Substitutions in a nanobody against a Vibrio Spy/CpxP chaperone

The target was a Spy/CpxP family protein refolding chaperone from the Vibrio harveyi group. Its modelled site combined helical surfaces, a loop in the first part of the chain and the C-terminal tail.

Target sequence: MKRYFFTLLLSLANYQALADTPNNLPTQPTQTQNAPKPFGLDDINDSQLKKMANIRKQYMTQMNAKQPAIEDIQKDTKEWETLLKAPSFDEAKARVFLQKMANQQLEIELLQAKADNATYNVLTQKQKDVLAKRRQENK

Starting nanobody sequence: QVQLVESGGGLVRTGGSLRLSCAASGSIYSMVETKWYRQAPGLQREWIATITSDGSVKYASSVEGRFTGSRENEETVYLYLNNLEPEDTAVYYCEVELPKRILDYWGQGTQVTVSS

This is the structural model for those sequences.
């Protein structure tokens, strides 16, 4: 029971985070000339940067196409609340709803994994070794 | 897409204090680990602190006792810089590890300048 509720809360939080989607981030400071190259790798060259930008554009377009509309997220959230507040629990309807949420999360995570794989394989072996070393250091 | 924003830098006098923040946006996952680095012009980047998801913090000896890291929530960490000295002048960066990712994300940096 605790694992089920914990998993459900995490899934709902992820779904509701999608609903909070205009990007309201502060404007980047004008100090971009000194920004580190991607992933803190100082030896990334211009050919690698171009490949990474193309990968990001490709997968961002696909992720945006998979993103549910805010109205649909709000509707689904209300349906779930109605189902939980009902005098009797409709397990079949709950299963359909939870499967839909799981499928949406699966598609986004799969696209992210594909993008990570493609981006990682733009790196040289020396660059890959630097990333692995950083993860092991200073723990 | 994940975007990291460091903020809270500025100009302070020797002995002053600043609070830096590192905030992740566009992620549906909480930070697993946040590392702080700094880099002064012409020098190599220096690791200064690691904040893990359980809130524990490890420091480089050069800043231990003066700097304090803390986790605000799933998406934001702070680095408190106390008793600042001119040698602490640098651009400060955060690097964030997210769950299920093999590439760690870096912000653009925030400038800290300590005058005498």

All structures and binding outcomes here are a model's in silico predictions, not measurements. Residues are numbered sequentially along each chain, without an antibody numbering scheme.

Trial 1, K35S+K58M, scored far below the starting design. The binder's Lys35 in CDR1 had hydrogen-bonded to the backbone of target Arg134 and Glu137, and its Lys58 in CDR2 to that of target Lys139. The variant could not be placed reliably. Serine is probably too short for such bonds and methionine cannot donate them, but either change could have been responsible.

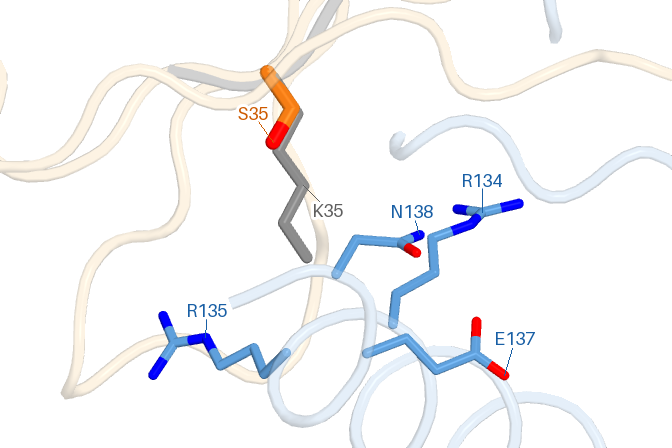
K35S on the earlier pose, with the old side chain gray, the new one orange and target Arg134, Arg135, Glu137 and Asn138 blue. Only one of the repeated predictions is pictured each time, with dashes for its possible hydrogen bonds; the description keeps to bonds found in a majority of the models.

Trial 2, T50V+L103M, also scored far below the start and gave no dependable pose. In CDR2, valine removed the hydroxyl that had bonded to the backbone of target Asn138. In CDR3, flexible methionine replaced a leucine nestled against target Phe39, Thr119 and Tyr120. Their effects could not be separated.

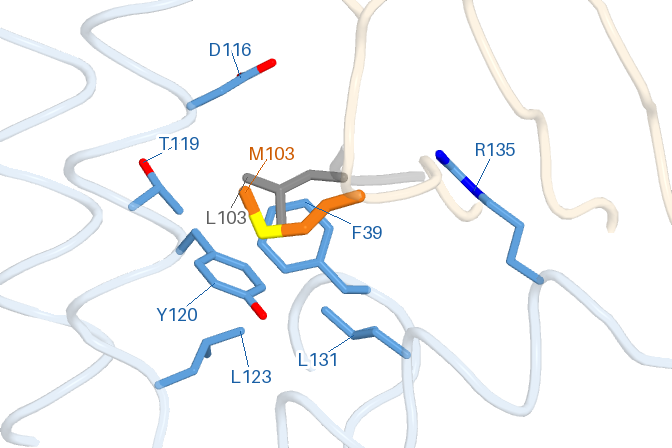
L103M beside target Phe39, Thr119 and Tyr120.

In trial 3, I28H scored about level with the start and was not kept. This CDR1 position traded packing against target Asn14 for a glancing contact with target Phe6 as the binder shifted, suggesting that the original contact mattered little.

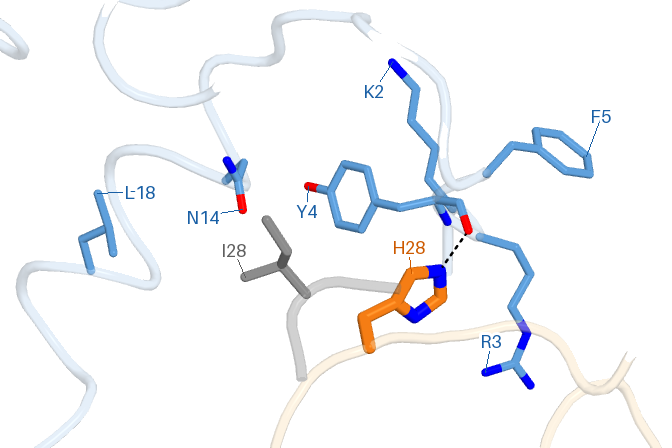
I28H near target Tyr4, Phe5, Asn14 and Leu18.

Trial 4, R101N, underperformed the start in silico. The binder's Arg101 in CDR3 had lain against target Gln112 and Asp116, forming a salt bridge with the latter. Asparagine hydrogen-bonded to that aspartate and kept the backbone bond to target Arg135, but this short, neutral residue apparently could not replace arginine's reach and charge.

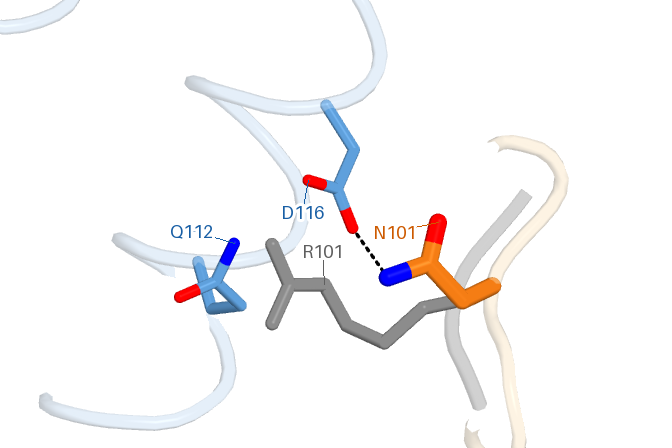
R101N with target Gln112 and Asp116.

Trial 5, R101Q+L103I, scored below the start. Glutamine retained only the backbone bond to target Arg135, whereas isoleucine met the same target residues as leucine. The missing salt bridge was again a plausible cause, although the binder's Tyr105 also left target Phe39 and isoleucine may have contributed.

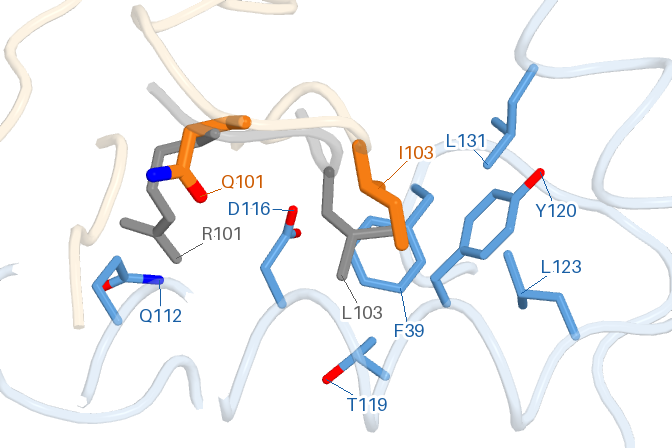
R101Q+L103I with target Phe39, Gln112, Asp116 and Tyr120.

In trial 6, E33V outperformed the start in silico and became the best design so far. The CDR1 glutamate had formed a salt bridge with target Lys139. Valine packed against that lysine instead, and in the shifted pose the binder's Glu97 took over the salt bridge. Lysine offers both a hydrocarbon stem and a charged tip, and engaging both may have outweighed the loss of contact between binder Tyr29 and target Glu109.

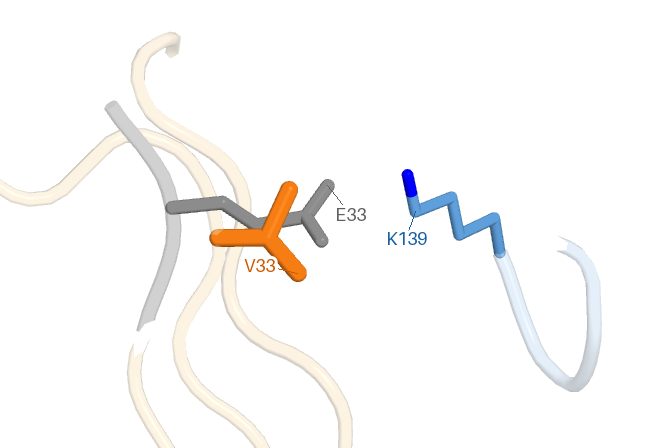
E33V beside target Lys139.

Trial 7, V33S+L103I, scored below the best design so far. Small, polar serine made no lasting contact where valine had met target Lys139, while isoleucine still lay against target Phe39 and Thr119 and added Tyr120. Lost packing on the lysine may explain the drop, though binder Tyr105 left target Phe39, as in the previous variant carrying L103I.

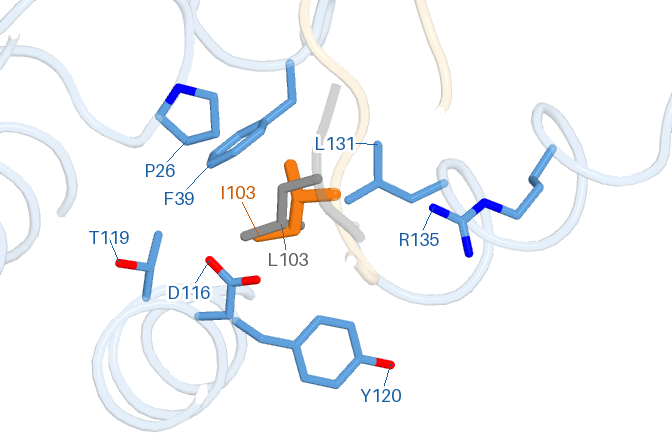
L103I among target Phe39, Thr119 and Tyr120.

Trial 8, V32T+P99Y, scored above the best design so far, and both substitutions were carried forward. Position 32 in CDR1 had no stable target contact before or after. In CDR3, tyrosine reached target Phe6, where proline had engaged nothing consistently, and the binder moved so that its Tyr29 regained target Glu109. Replacing the rigid proline may have let the loop settle differently, but this trial alone could not assign credit.

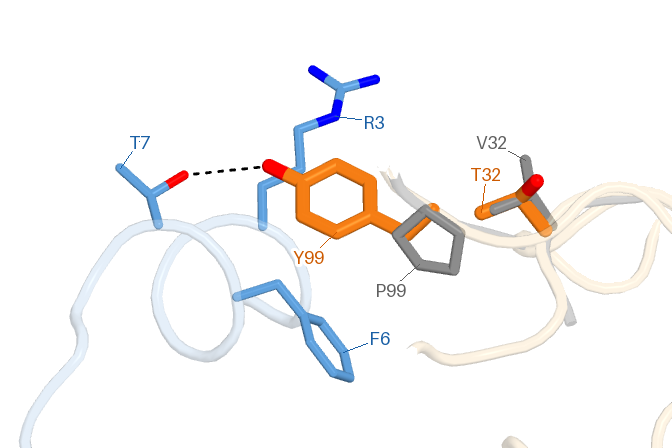
V32T+P99Y with target Arg3, Phe6 and Thr7.

In trial 9, E97R scored far below the best design so far. The CDR3 glutamate had paired with both Arg135 and Lys139 of the target. No reliable pose emerged, but placing a positive charge between these positive partners probably turned attraction into repulsion.

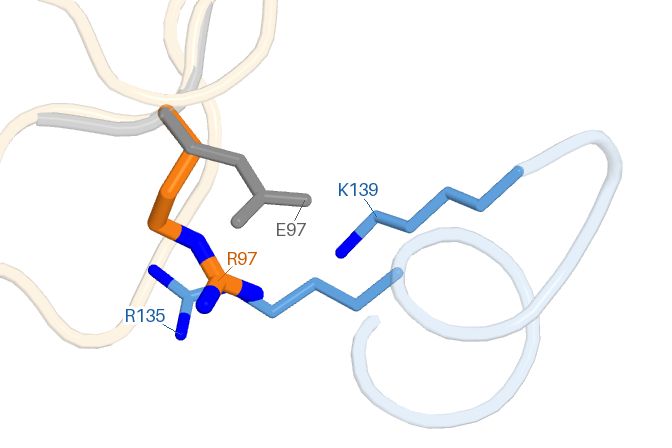
E97R on the earlier pose, with target Arg135 and Lys139.

Trial 10, Y29R+D104L, underperformed the best design so far by a wide margin in silico. The binder's Tyr29 in CDR1 had packed against and hydrogen-bonded to target Glu109, while its Asp104 in CDR3 had formed a salt bridge with target Arg135. Leucine cannot make that pairing, although the uncertain pose and the double change left the cause open.

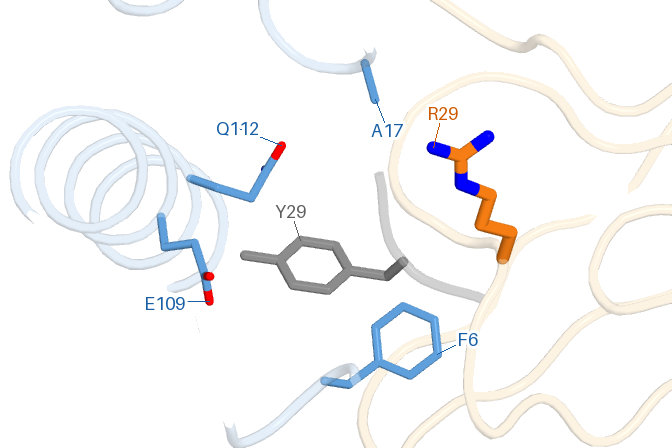
Y29R on the earlier pose, near target Phe6, Glu109 and Gln112.

Trial 11, I28L+M31I, outperformed the best design so far in silico, and both CDR1 substitutions were kept. At position 28, isoleucine had rested only on target Glu109, whereas leucine spread along the helix to Ile108 and Gln112 as well. Position 31 made no persistent contact in either form. The binder's framework Tyr93 also recovered a hydrogen bond to the backbone of target Asn34, so the broader packing was only one possible explanation.

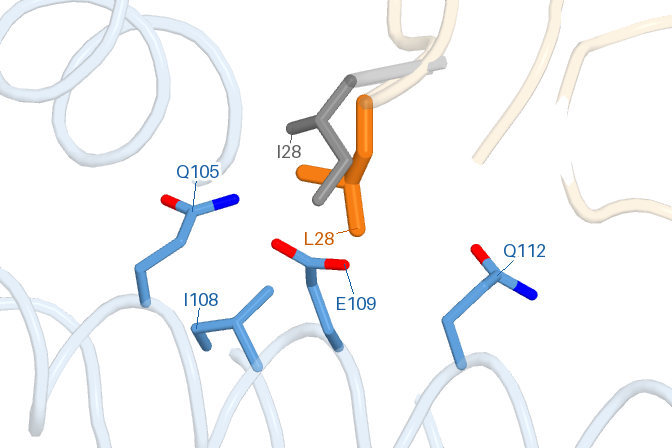
I28L on the new pose, with target Ile108, Glu109 and Gln112.

In trial 12, D104Y scored far below the best design so far, with no trustworthy pose. A bulky, neutral ring replaced the carboxylate paired with target Arg135. Made alone, this substitution suggested that the position needed aspartate's charge, its small size or both.

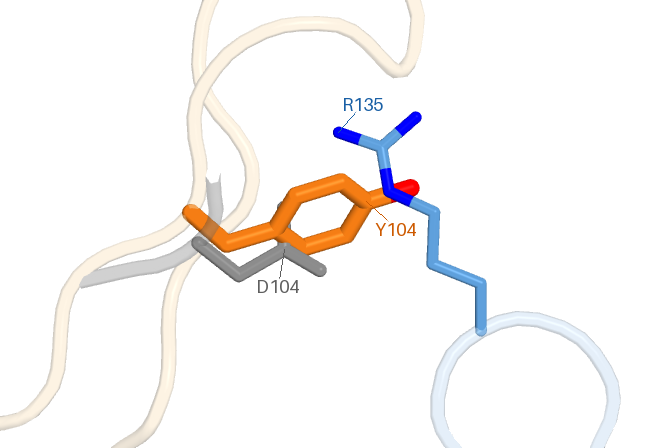
D104Y on the earlier pose, beside target Arg135.

Trial 13, G26H+T50L, scored far below the best design so far. In CDR1, histidine merely grazed target Thr21, where glycine had had no regular partner. Leucine packed against target Asn138 and Lys139 but lacked threonine's hydrogen bond, and the binder's Lys35 and Lys58 stopped packing against that lysine. The larger, nonpolar residue may have disturbed the hold on the tail, though histidine could share the blame.

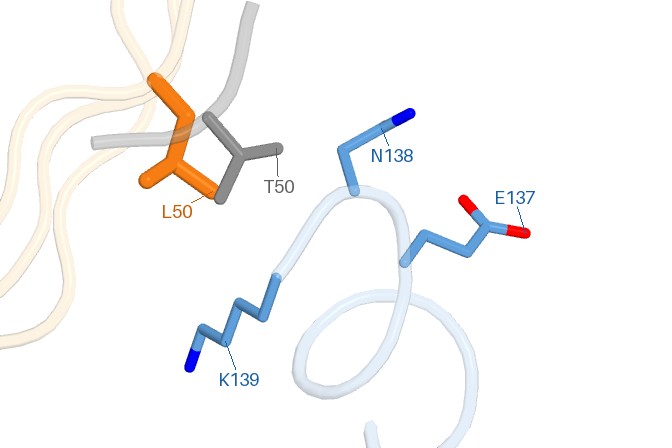
T50L with target Glu137, Asn138 and Lys139.

Trial 14, L28Y+L103Y, greatly underperformed the best design so far in silico. Binder position 28 left its helical patch for target Thr7 and Gln105. Binder Tyr103 kept leucine's partners and added packing and a hydrogen bond at target Asp116. The pose shifted, however, and packing against target Arg135 and Lys139 was reduced, suggesting that accommodating the rings cost more than the new contacts returned.

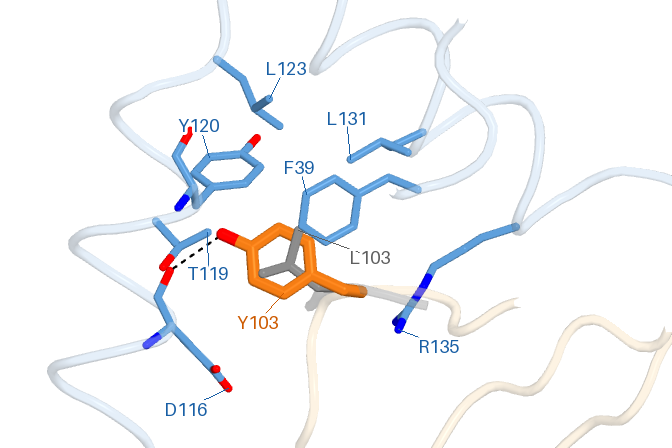
L103Y among target Phe39, Asp116, Thr119 and Tyr120.

In trial 15, L28Y+D104N scored far below the best design so far and could not be positioned with confidence. Asparagine preserves aspartate's size but not its charge, so the result fitted a need for the salt bridge to target Arg135. The tyrosine, shared with the previous variant, could also have caused the drop.

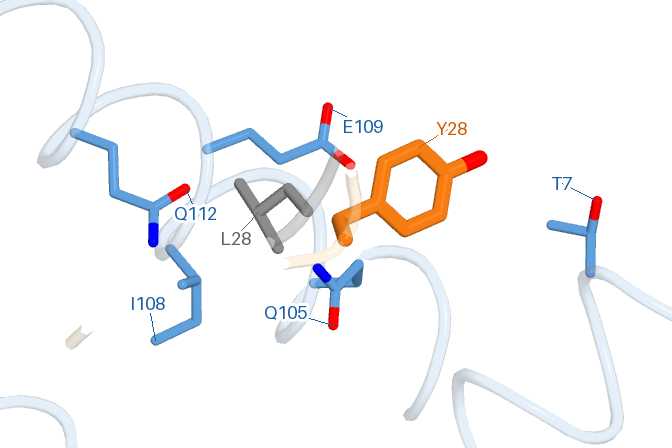
L28Y near target Thr7, Gln105, Ile108 and Glu109.

Trial 16, L28I, scored about the same as the best design so far, and leucine stayed. Isoleucine touched only target Ile108, giving up Glu109 and Gln112 at no evident cost. Leucine's broader packing therefore seemed insufficient to explain trial 11, hinting that M31I had helped indirectly.

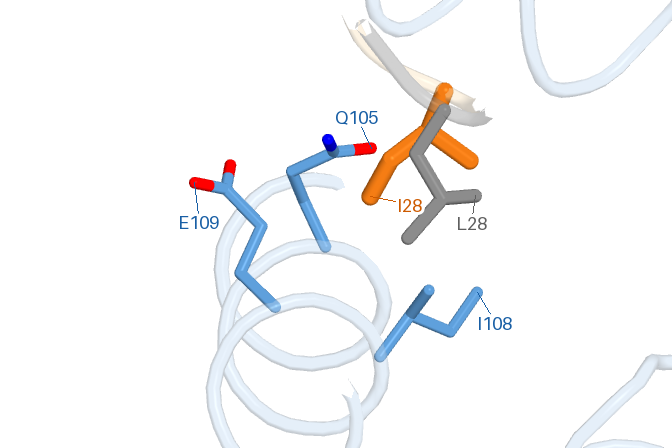
L28I on the new pose, with target Gln105, Ile108 and Glu109.

Trial 17, Y99P, scored far below the best design so far. By now the binder's Tyr99 had no lasting target contact, and neither did proline, so direct contacts did not explain the result. The pose moved and binder Leu28 lost target Ile108 and Gln112, consistent with proline constraining CDR3 to a less suitable shape.

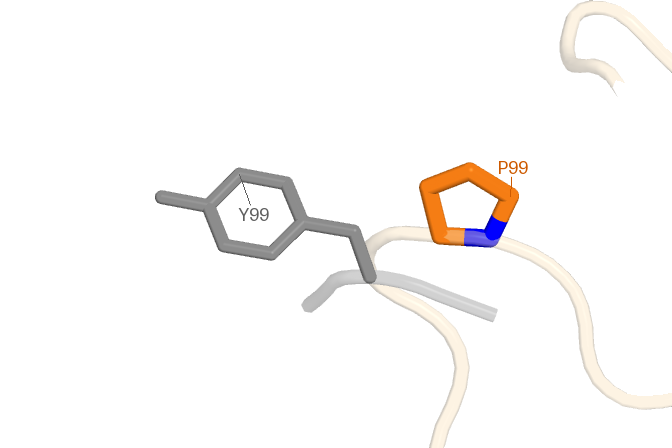
Y99P, with no target residue close enough to be drawn.

In trial 18, E97D heavily underperformed the best design so far in silico. Aspartate kept the salt bridge to target Arg135 but lost the one to Lys139, and new contacts from binder Asp104 to target Leu131 and Arg134 did not compensate. With charge unchanged, glutamate's extra methylene appeared necessary to span both partners.

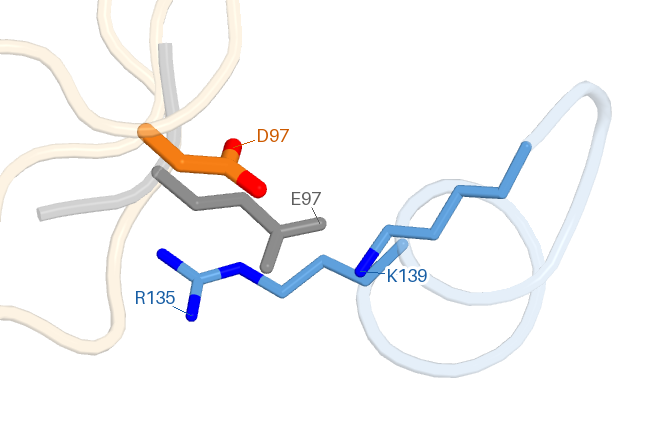
E97D with target Arg135 and Lys139.

The best design overall came from trial 11. It carried I28L+M31I+V32T+E33V+P99Y and scored far above the start, with a confidently predicted interface.

Final nanobody sequence: QVQLVESGGGLVRTGGSLRLSCAASGSLYSITVTKWYRQAPGLQREWIATITSDGSVKYASSVEGRFTGSRENEETVYLYLNNLEPEDTAVYYCEVELYKRILDYWGQGTQVTVSS

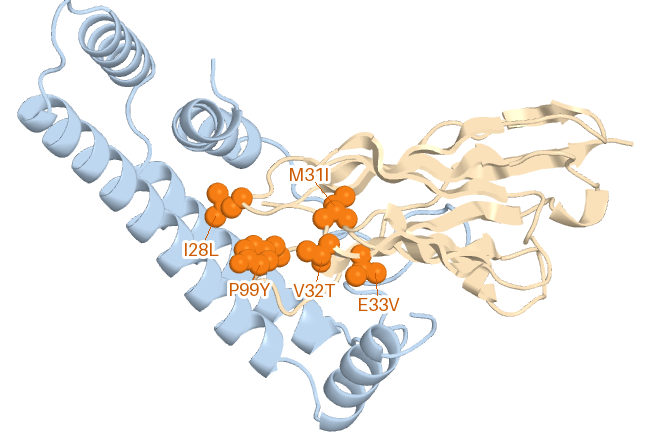
The final complex, with the target pale blue, the binder pale orange and the side chains changed from the start as orange spheres.

Against this target, the predictions favored a CDR3 with well-placed charges: Glu97 spanning target Arg135 and Lys139, Asp104 paired with target Arg135, and Arg101 reaching target Asp116. Beside these, the binder's Leu103, Tyr105 and Trp106 supplied nonpolar and aromatic surface around target Phe39. At the target's tail, the favored arrangement set the binder's small, nonpolar Val33 against the terminal lysine, with binder Lys35 and Thr50 donating hydrogen bonds to the backbone, although positions 35, 50 and 103 were only ever changed alongside others. Either leucine or isoleucine suited binder position 28.

The predictions disfavored shortening the acid or reversing its charge at binder position 97, neutralizing 101 or 104, and having proline instead of tyrosine at 99. Less certainly, they argued against nonpolar residues at 50 and tyrosine at 28 or 103, even where these made new contacts.